Variants of a nanobody against alpha-ribazole phosphatase

The target was alpha-ribazole phosphatase from Pseudomonadota: MPLHSLWLLRHGQSAANAGAVTAEAGASPLTELGRQQASRAALEVGRPPDLVVASPFLRARETAEPILRKWPDTPVETWPIHEFTYLSAAKCAGLDVFQRRPLADAYWQRADPHYCDGDDAESFAEFAQRLRDFDARVRALSGFVVAVGHGQFFHAYRRALAHGLATTPQWMRDFRQADLARPIENGQIVRIGPASLAHG

The starting nanobody, numbered sequentially rather than by an antibody scheme, was: QVQLVESGGGLVQPGGSLRLSCAASGRLPSSYALNWVRQPPGKGLEWVSGIWPFAGYATYADSVEGRFTIIRDNDKKMVYLQMTSLKTEDTAVYYCARTNYYSMKPEYEGQGTQVTVSS

Co-folded model of the target and the binder:
């Protein structure tokens, strides 16, 4: 069967998810709960994946580890499927998640797909291009693929499969509302079947 | 457009050390990985090492792991390759490259920097 199963696994709970201040994006480790969530996700992987892809961020790589221990012959690759980094790290320095909320709200209210919050942030258009590249790369694969990544990246990807992807203020607002209403949870697996991939 | 310029090559004896530098000009999106690749005399390109932006996550070819270290300085827009315990097999032209999402191939534009390991 040339068509494949694509499983999207959001990393387990990280220190930043638990409220810790993070000095560097991508360096937040899993909590003990996060490691338990990763182990539970590995139990759901009942046969060897043909490929595991992981974001370069530590929390995603740690979440992939139990799967790779269970299936040690499985190939693993690092892909640019890291979280949407839309706020400047310089502006967020020293802030916890609650202190960052007004900055995030302002960003999404602006809903300008080409706005960059600083040299150390990406625009929505750049984020959307990563989603398009991910889609193109997975469609070139066959078999069973597990992608270990992040909540907003995977939510936006699933939304794009259902509704198309547009770099417009309206798409950004609709995505933000959907993500706030029903986020992908830490350790959650979203299963994408061949029918969803066939539509492109 | 980002431009990558390599420097720091030279002649060194086996067992020696050398540090290569790669200067990036222009804006490099956070989603690009930066890599060192090399071309030994009369051979094709070999991937040596890569580093992901923001994460500081580095990977290495088996032939260089434990001897080479890739380092990124985002503020200075620099990537370094610290080489130690050099062997004659490390003789090559070294290029700094980025991974292009569209082609899925490393892209390099510089002339490279020659490393020669010889007694």
């Amino acid at each position: 069967m040339p068509l494949h199963s694509l499983w999207l696994l959001r990393h387990g709970q990280s220190a930043a998810n638990a409220g810790a201040v993070t000095a560097e994006a991508g360096a937040s480790p899993l909590t003990e709960l996060g490691r338990q969530q990763a182990s539970r996700a590995a139990l759901e992987v009942g046969r060897p994946p043909d490929l595991v892809v992981a974001s370069p961020f530590l929390r995603a790589r740690e979440t992939a580890e139990p799967i790779l221990r269970k299936w040690p012959d499985t190939p693993v690759e690092t892909w640019p499927i890291h979280e949407f980094t839309y706020l400047s790290a310089a502006k967020c320095a020293g802030l916890d998640v609650f202190q960052r909320r007004p900055l995030a709200d302002a960003y999404w209210q602006r809903a300008d797909p080409h706005y960059c919050d600083g040299d150390d942030a990406e625009s929505f258009a750049e984020f959307a291009q990563r989603l398009r590249d991910f889609d193109a790369r997975v469609r070139a694969l066959s078999g069973f693929v597990v992608a270990v990544g992040h909540g907003q990246f995977f939510h936006a990807y699933r939304r794009a499969l259902a509704h198309g992807l547009a770099t417009t203020p309206q798409w950004m607002r609709d995505f933000r509302q959907a993500d706030l209403a029903r986020p992908i949870e830490n350790g959650q697996i979203v299963r994408i079947g061949p029918a969803s991939l066939a539509h492109g | 457009q980002v431009q990558l310029v390599e420097s720091g090559g030279g002649l060194v004896q086996p067992g020696g050390s050398l540090r290569l530098s790669c200067a990036a000009s222009g804006r490099l999106p956070s989603s690009y990985a930066l890599n060192w690749v090399r071309q030994p005399p009369g051979k094709g390109l070999e991937w040596v090492s890569g580093i992901w932006p923001f994460a500081g996550y580095a990977t290495y070819a088996d032939s260089v792991e434990g001897r080479f270290t890739i380092i990124r300085d985002n503020d200075k827009k620099m990537v370094y390759l610290q080489m130690t315990s050099l062997k004659t097999e490390d003789t090559a032209v070294y290029y700094c490259a980025r991974t292009n999402y569209y082609s899925m191939k490393p892209e390099y534009e510089g002339q490279g920097t020659q490393v020669t390991v010889s007694s």

All structures and binding outcomes here were computed, and none was checked by experiment.

The first variant carried the binder mutation Tyr101→Gly and ranked better than the start. The tyrosine had rested against target Pro80, whereas glycine only grazed Thr78, Trp79 and Pro80. The ring was evidently dispensable, and removing it may have let the surrounding loop settle more comfortably. This variant became the running best.

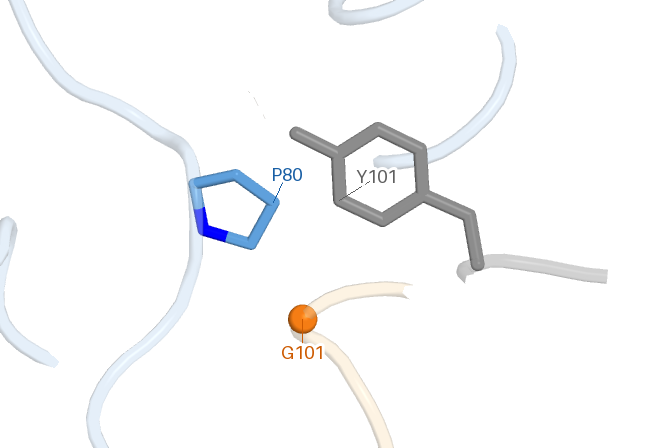
Tyr101→Gly beside target Pro80, with the old binder laid onto the new pose, the old side chain in gray, the new residue in orange and the target in blue. Dashes in these pictures mark polar contacts in a single prediction; some don't hold up in repeat predictions, and the text doesn't count them.

Arg27→Asn was predicted to bind far more weakly. Arginine had formed a salt bridge with target Glu126, hydrogen-bonded to the backbone of Ala121 and lain against Asp119. With asparagine, the binder could not be placed reliably. A short, neutral amide probably lacked both the reach and the charge for this acidic patch.

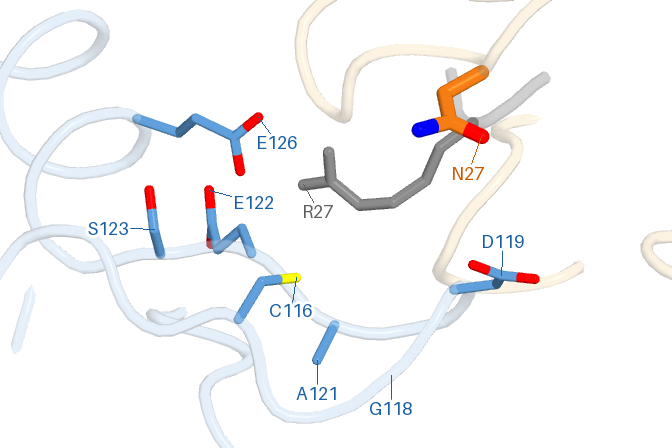
Arg27→Asn near target Asp119, Ala121 and Glu126.

Arg27→Glu together with Phe54→Tyr ranked far worse. Glutamate put a negative charge where arginine had paired with target Glu126, while tyrosine added a hydroxyl to a ring that had touched target Asp120. No dependable binding arrangement emerged. Charge repulsion was a plausible cause, although the two mutations were not separated.

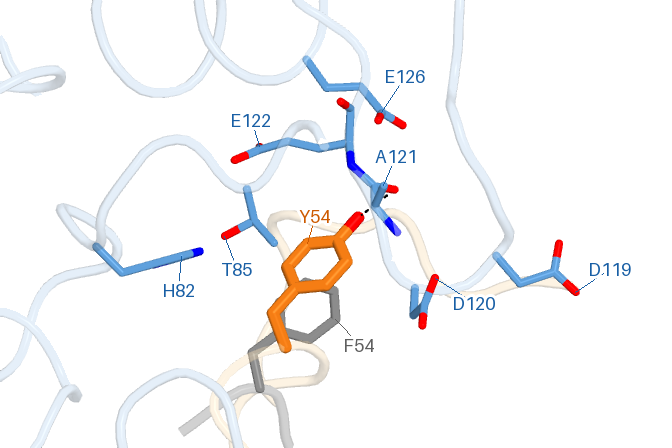
Phe54→Tyr near target His82, Thr85 and Asp120.

Trp52→Ser gave a far poorer predicted binder. The indole had spread across target Pro56, Thr78 and Pro80, and without it the binder's position became uncertain. Proline rings stack well against aromatic faces, and a small polar serine presumably could not replace that surface.

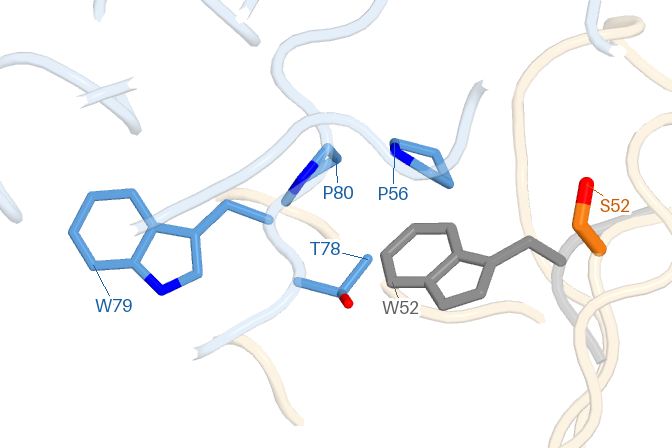
Trp52→Ser with target Pro56, Thr78, Trp79 and Pro80.

The variant combining Ser30→His and Tyr57→Trp ranked far worse. Serine had hydrogen-bonded to target His82, and tyrosine had nestled against target Pro56, Arg61 and Thr78. Both replacements were bulkier and may have crowded their sites, but the modelled complex was too uncertain to implicate either.

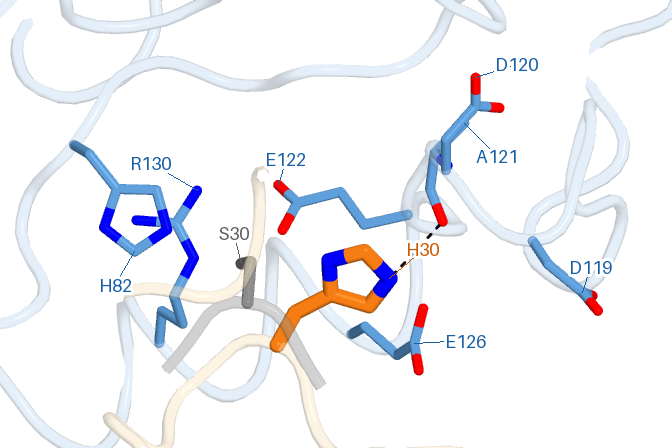
Ser30→His near target His82, Glu122 and Arg130.

With Gly101→Asp and Tyr102→Pro, the nanobody was predicted to bind more weakly. Aspartate gained a salt bridge to target Arg137, and binder Ser30 and Ser31 made new hydrogen bonds. Tyr102, however, had contacted target Trp79, Pro80, Asp133, Phe134 and Arg137 and hydrogen-bonded to the Phe134 backbone, whereas proline kept no lasting contact. That loss may have outweighed the gains, though the aspartate could also have carried a cost.

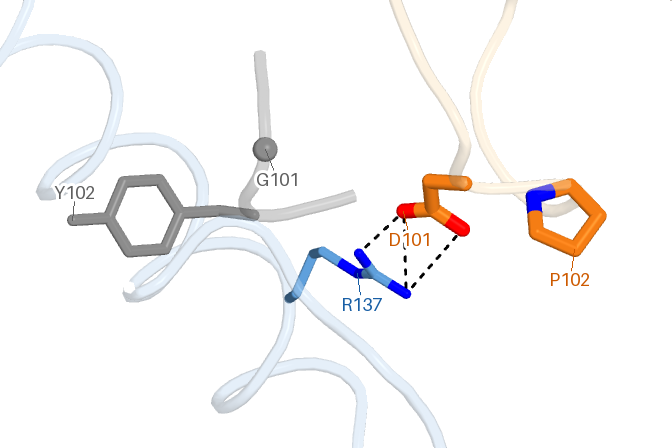
Gly101→Asp and Tyr102→Pro beside target Arg137, with the old binder laid onto the new pose.

Ala33→Thr ranked better and joined Gly101 in the running best. Neither residue made steady contact with the target, so direct interactions did not explain the gain. Elsewhere, binder Trp52 now reached target Trp79, and binder Phe54 reached target Phe57 and His82. The branched threonine may have helped position these aromatic side chains.

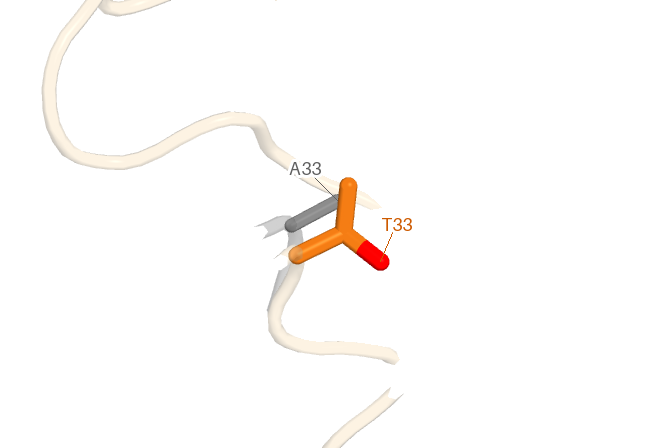
Ala33→Thr, with no target residue close enough to be drawn.

Pairing Arg27→Asn with Tyr57→Trp produced a far poorer predicted binder. It removed the arginine that held target Ala121 and Glu126 and enlarged the ring beside target Pro56, Arg61 and Thr78, leaving no trustworthy placement. Asn27 alone had already been very costly, so this said little about tryptophan.

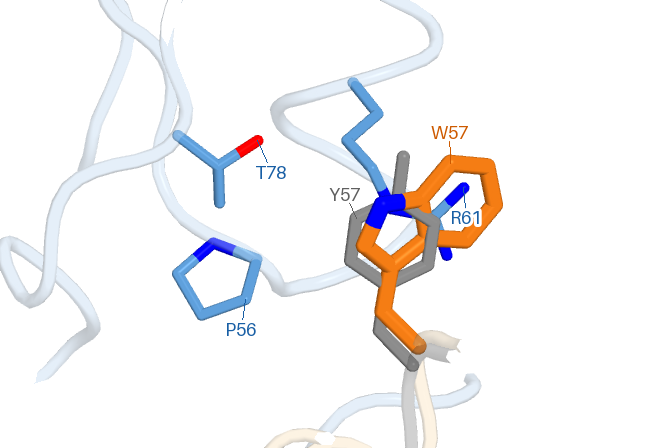
Tyr57→Trp with target Pro56, Arg61 and Thr78, the variant laid onto the earlier design's pose.

Arg27→Phe with Tyr57→Asp ranked far worse. Phenylalanine offered bulk but could not reproduce arginine's polar bonds to target Ala121 and Glu126, and aspartate lacked the ring that had covered target Pro56, Arg61 and Thr78. The binding geometry was unresolved, and either mutation could have been responsible.

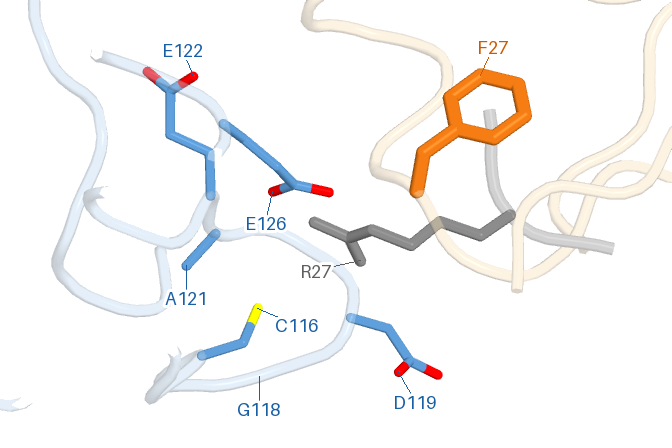
Arg27→Phe near target Asp119, Ala121 and Glu126.

On its own, Arg27→Thr was predicted to bind far more weakly. Threonine made no persistent contact, so the salt bridge to target Glu126 and the hydrogen bond to Ala121 disappeared. Binder Phe54 also traded target His82 for Ala121, and binder Tyr102 lost its bond to the backbone of target Phe134. The arginine thus seemed to steady the interface well beyond its own site.

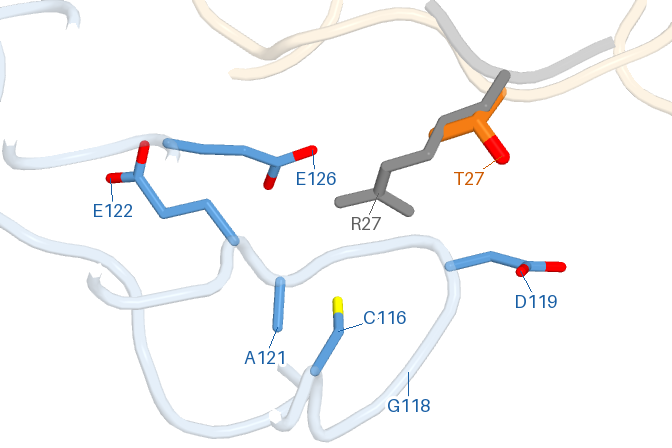
Arg27→Thr near target Ala121, Glu122 and Glu126.

Gly101→Asp alone ranked far worse. Where glycine had brushed target Thr78 and Pro80, aspartate pressed against Pro80 and formed a salt bridge with Arg137. Binder Lys77 also paired with target Asp119, but binder Phe54 lost target His82, and binder Tyr102 lost its hydrogen bond to target Phe134. As with the original tyrosine, a side chain here may have disturbed the fit by more than its contacts repaid.

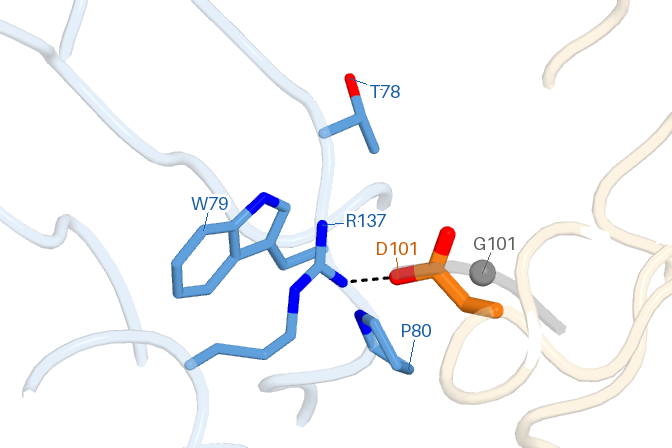
Gly101→Asp with target Thr78, Trp79, Pro80 and Arg137.

Tyr57→Thr made the nanobody a far poorer predicted binder. Threonine hydrogen-bonded to target Arg61 but gave up the ring's broad contact with Pro56, Arg61 and Thr78. Despite some gains elsewhere, binder Phe54 also came away from target His82 and Thr85. A polar bond appeared to be a poor substitute for covering this surface.

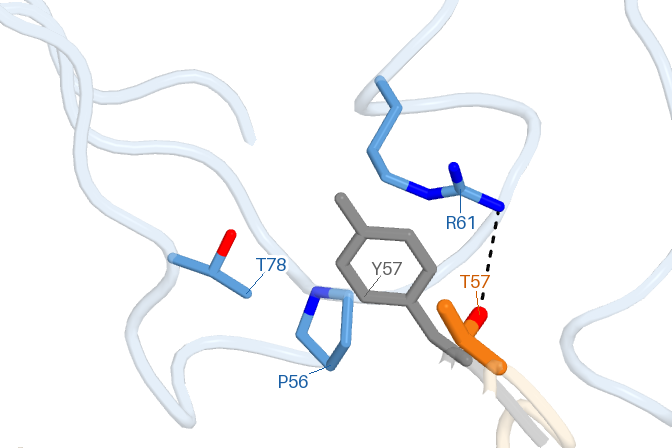
Tyr57→Thr with target Pro56, Arg61 and Thr78.

Tyr57→Asp, now as a single mutation, ranked far worse. Aspartate stayed against target Arg61 and formed a salt bridge with it, but no longer reached Pro56 or Thr78. Binder Ala55 also lost target Pro56, and binder Ser31 lost target Pro80. Together with the threonine result, this suggested that size and nonpolar surface mattered more here than complementing the arginine's charge.

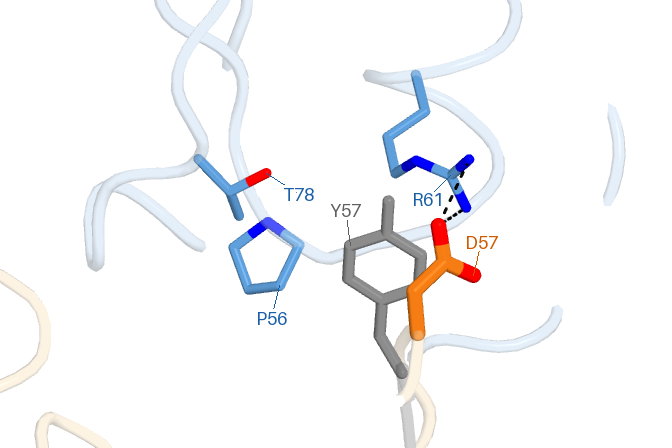
Tyr57→Asp with target Pro56, Arg61 and Thr78.

The variant bearing Tyr57→Leu and Tyr102→Gly was predicted to bind more weakly. Leucine preserved the contacts with target Pro56, Arg61 and Thr78. Glycine merely skimmed target Pro80 and Asp133, where tyrosine had also engaged Trp79, Arg137 and the Phe134 backbone. The missing ring at 102 was the likelier cause, but neither mutation was isolated and other contacts shifted too.

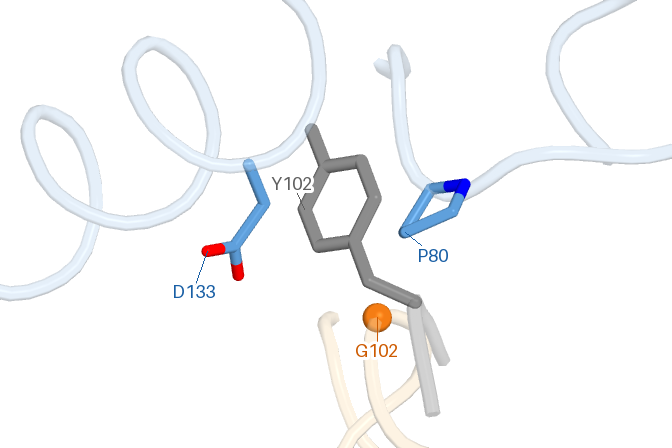
Tyr102→Gly beside target Pro80 and Asp133, with the old binder laid onto the new pose.

Ser30→Thr with Phe54→Asn left the ranking essentially unchanged, and neither was kept. Threonine retained a hydroxyl and, like serine, hydrogen-bonded to target His82 and Glu122. Asparagine still touched target Phe57 but lost phenylalanine's contacts with His82 and Thr85. A ring at 54 seemed optional, although gains and losses elsewhere may have masked a cost.

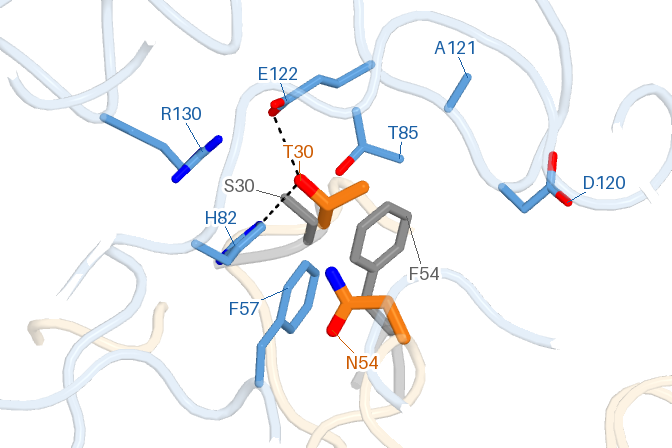
Ser30→Thr and Phe54→Asn near target Phe57, His82, Thr85 and Glu122.

Phe54→Ile together with Met104→Arg was predicted to bind more tightly, and both entered the running best. Isoleucine kept nonpolar contact with target Phe57 and His82 while letting go of Thr85. Methionine had made no steady contact, and arginine only just reached target Glu77, perhaps adding some electrostatic attraction. Binder Tyr102 also gained a hydrogen bond to the backbone of target Arg130. Neither mutation could be credited individually.

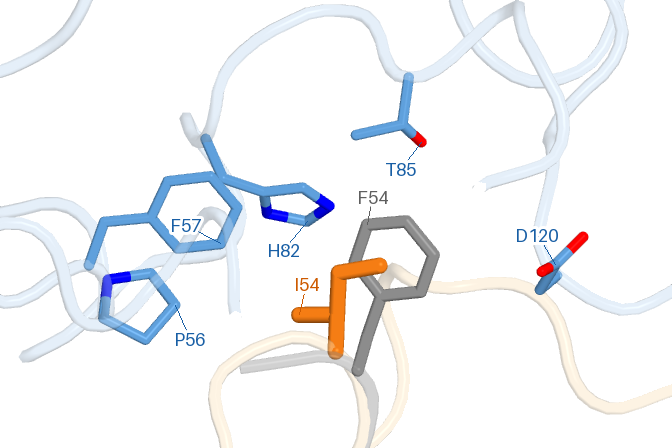
Phe54→Ile near target Phe57, His82 and Thr85.

Ser30→Asn with Tyr102→Phe ranked about level with the running best, which was retained. Asparagine preserved serine's hydrogen bonds to target His82 and Glu122. Phenylalanine lost tyrosine's hydrogen bonds and its contact with target Arg137, but stayed against Trp79, Pro80, Asp133 and Phe134 and also leaned on Ile81 and Arg130. The ring therefore appeared to matter more than its hydroxyl.

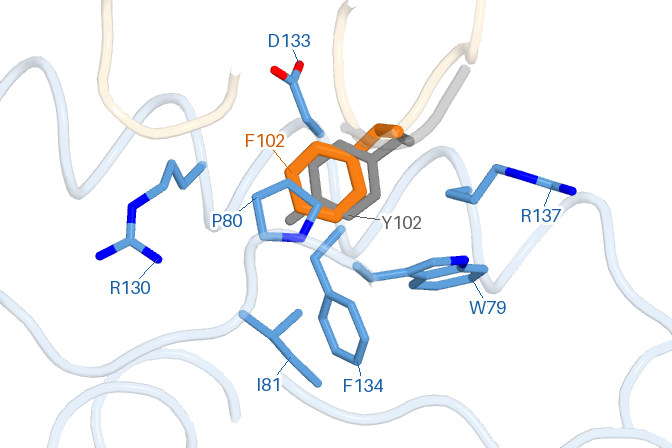
Tyr102→Phe among target Trp79, Pro80, Arg130, Phe134 and Arg137.

The best design overall carried Ala33→Thr, Phe54→Ile, Tyr101→Gly and Met104→Arg. It ranked far better than the start, and its interface was predicted with confidence.

Its sequence was: QVQLVESGGGLVQPGGSLRLSCAASGRLPSSYTLNWVRQPPGKGLEWVSGIWPIAGYATYADSVEGRFTIIRDNDKKMVYLQMTSLKTEDTAVYYCARTNGYSRKPEYEGQGTQVTVSS

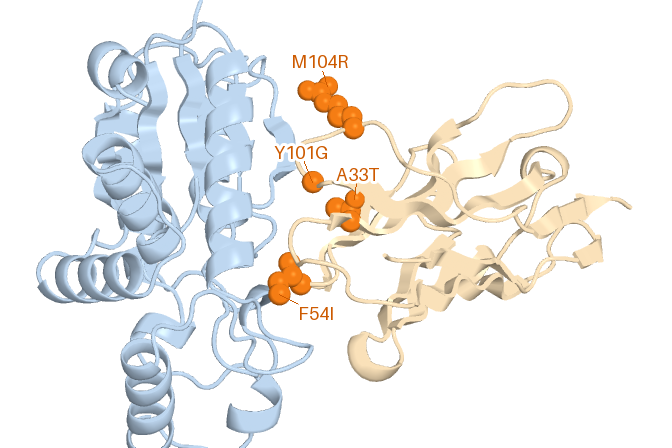
The whole final complex, with the target in pale blue, the binder in pale orange and the side chains that differ from the start as orange spheres.

Against this target, the predictions favored an interface carried by binder Arg27, Trp52, Tyr57 and Tyr102. Position 27 called for a long, positive side chain reaching target Glu126 and the Ala121 backbone, and every variant without the arginine ranked far worse. Position 52 suited a broad aromatic face over target Pro56 and Pro80. Position 57 did best with tyrosine spanning target Pro56, Arg61 and Thr78, while leucine and tryptophan were never tested alone. Position 102 favored an aromatic ring between target Trp79 and Pro80 and the helix bearing Phe134.

Around these, the preferred binder had glycine at 101, threonine at 33, and isoleucine at 54 together with arginine at 104. Position 30 accepted compact hydrogen-bonding residues facing target His82 and Glu122. The predictions argued against tyrosine or aspartate at 101, against shrinking the main aromatic residues, and against trading a close fit for a new hydrogen bond or salt bridge.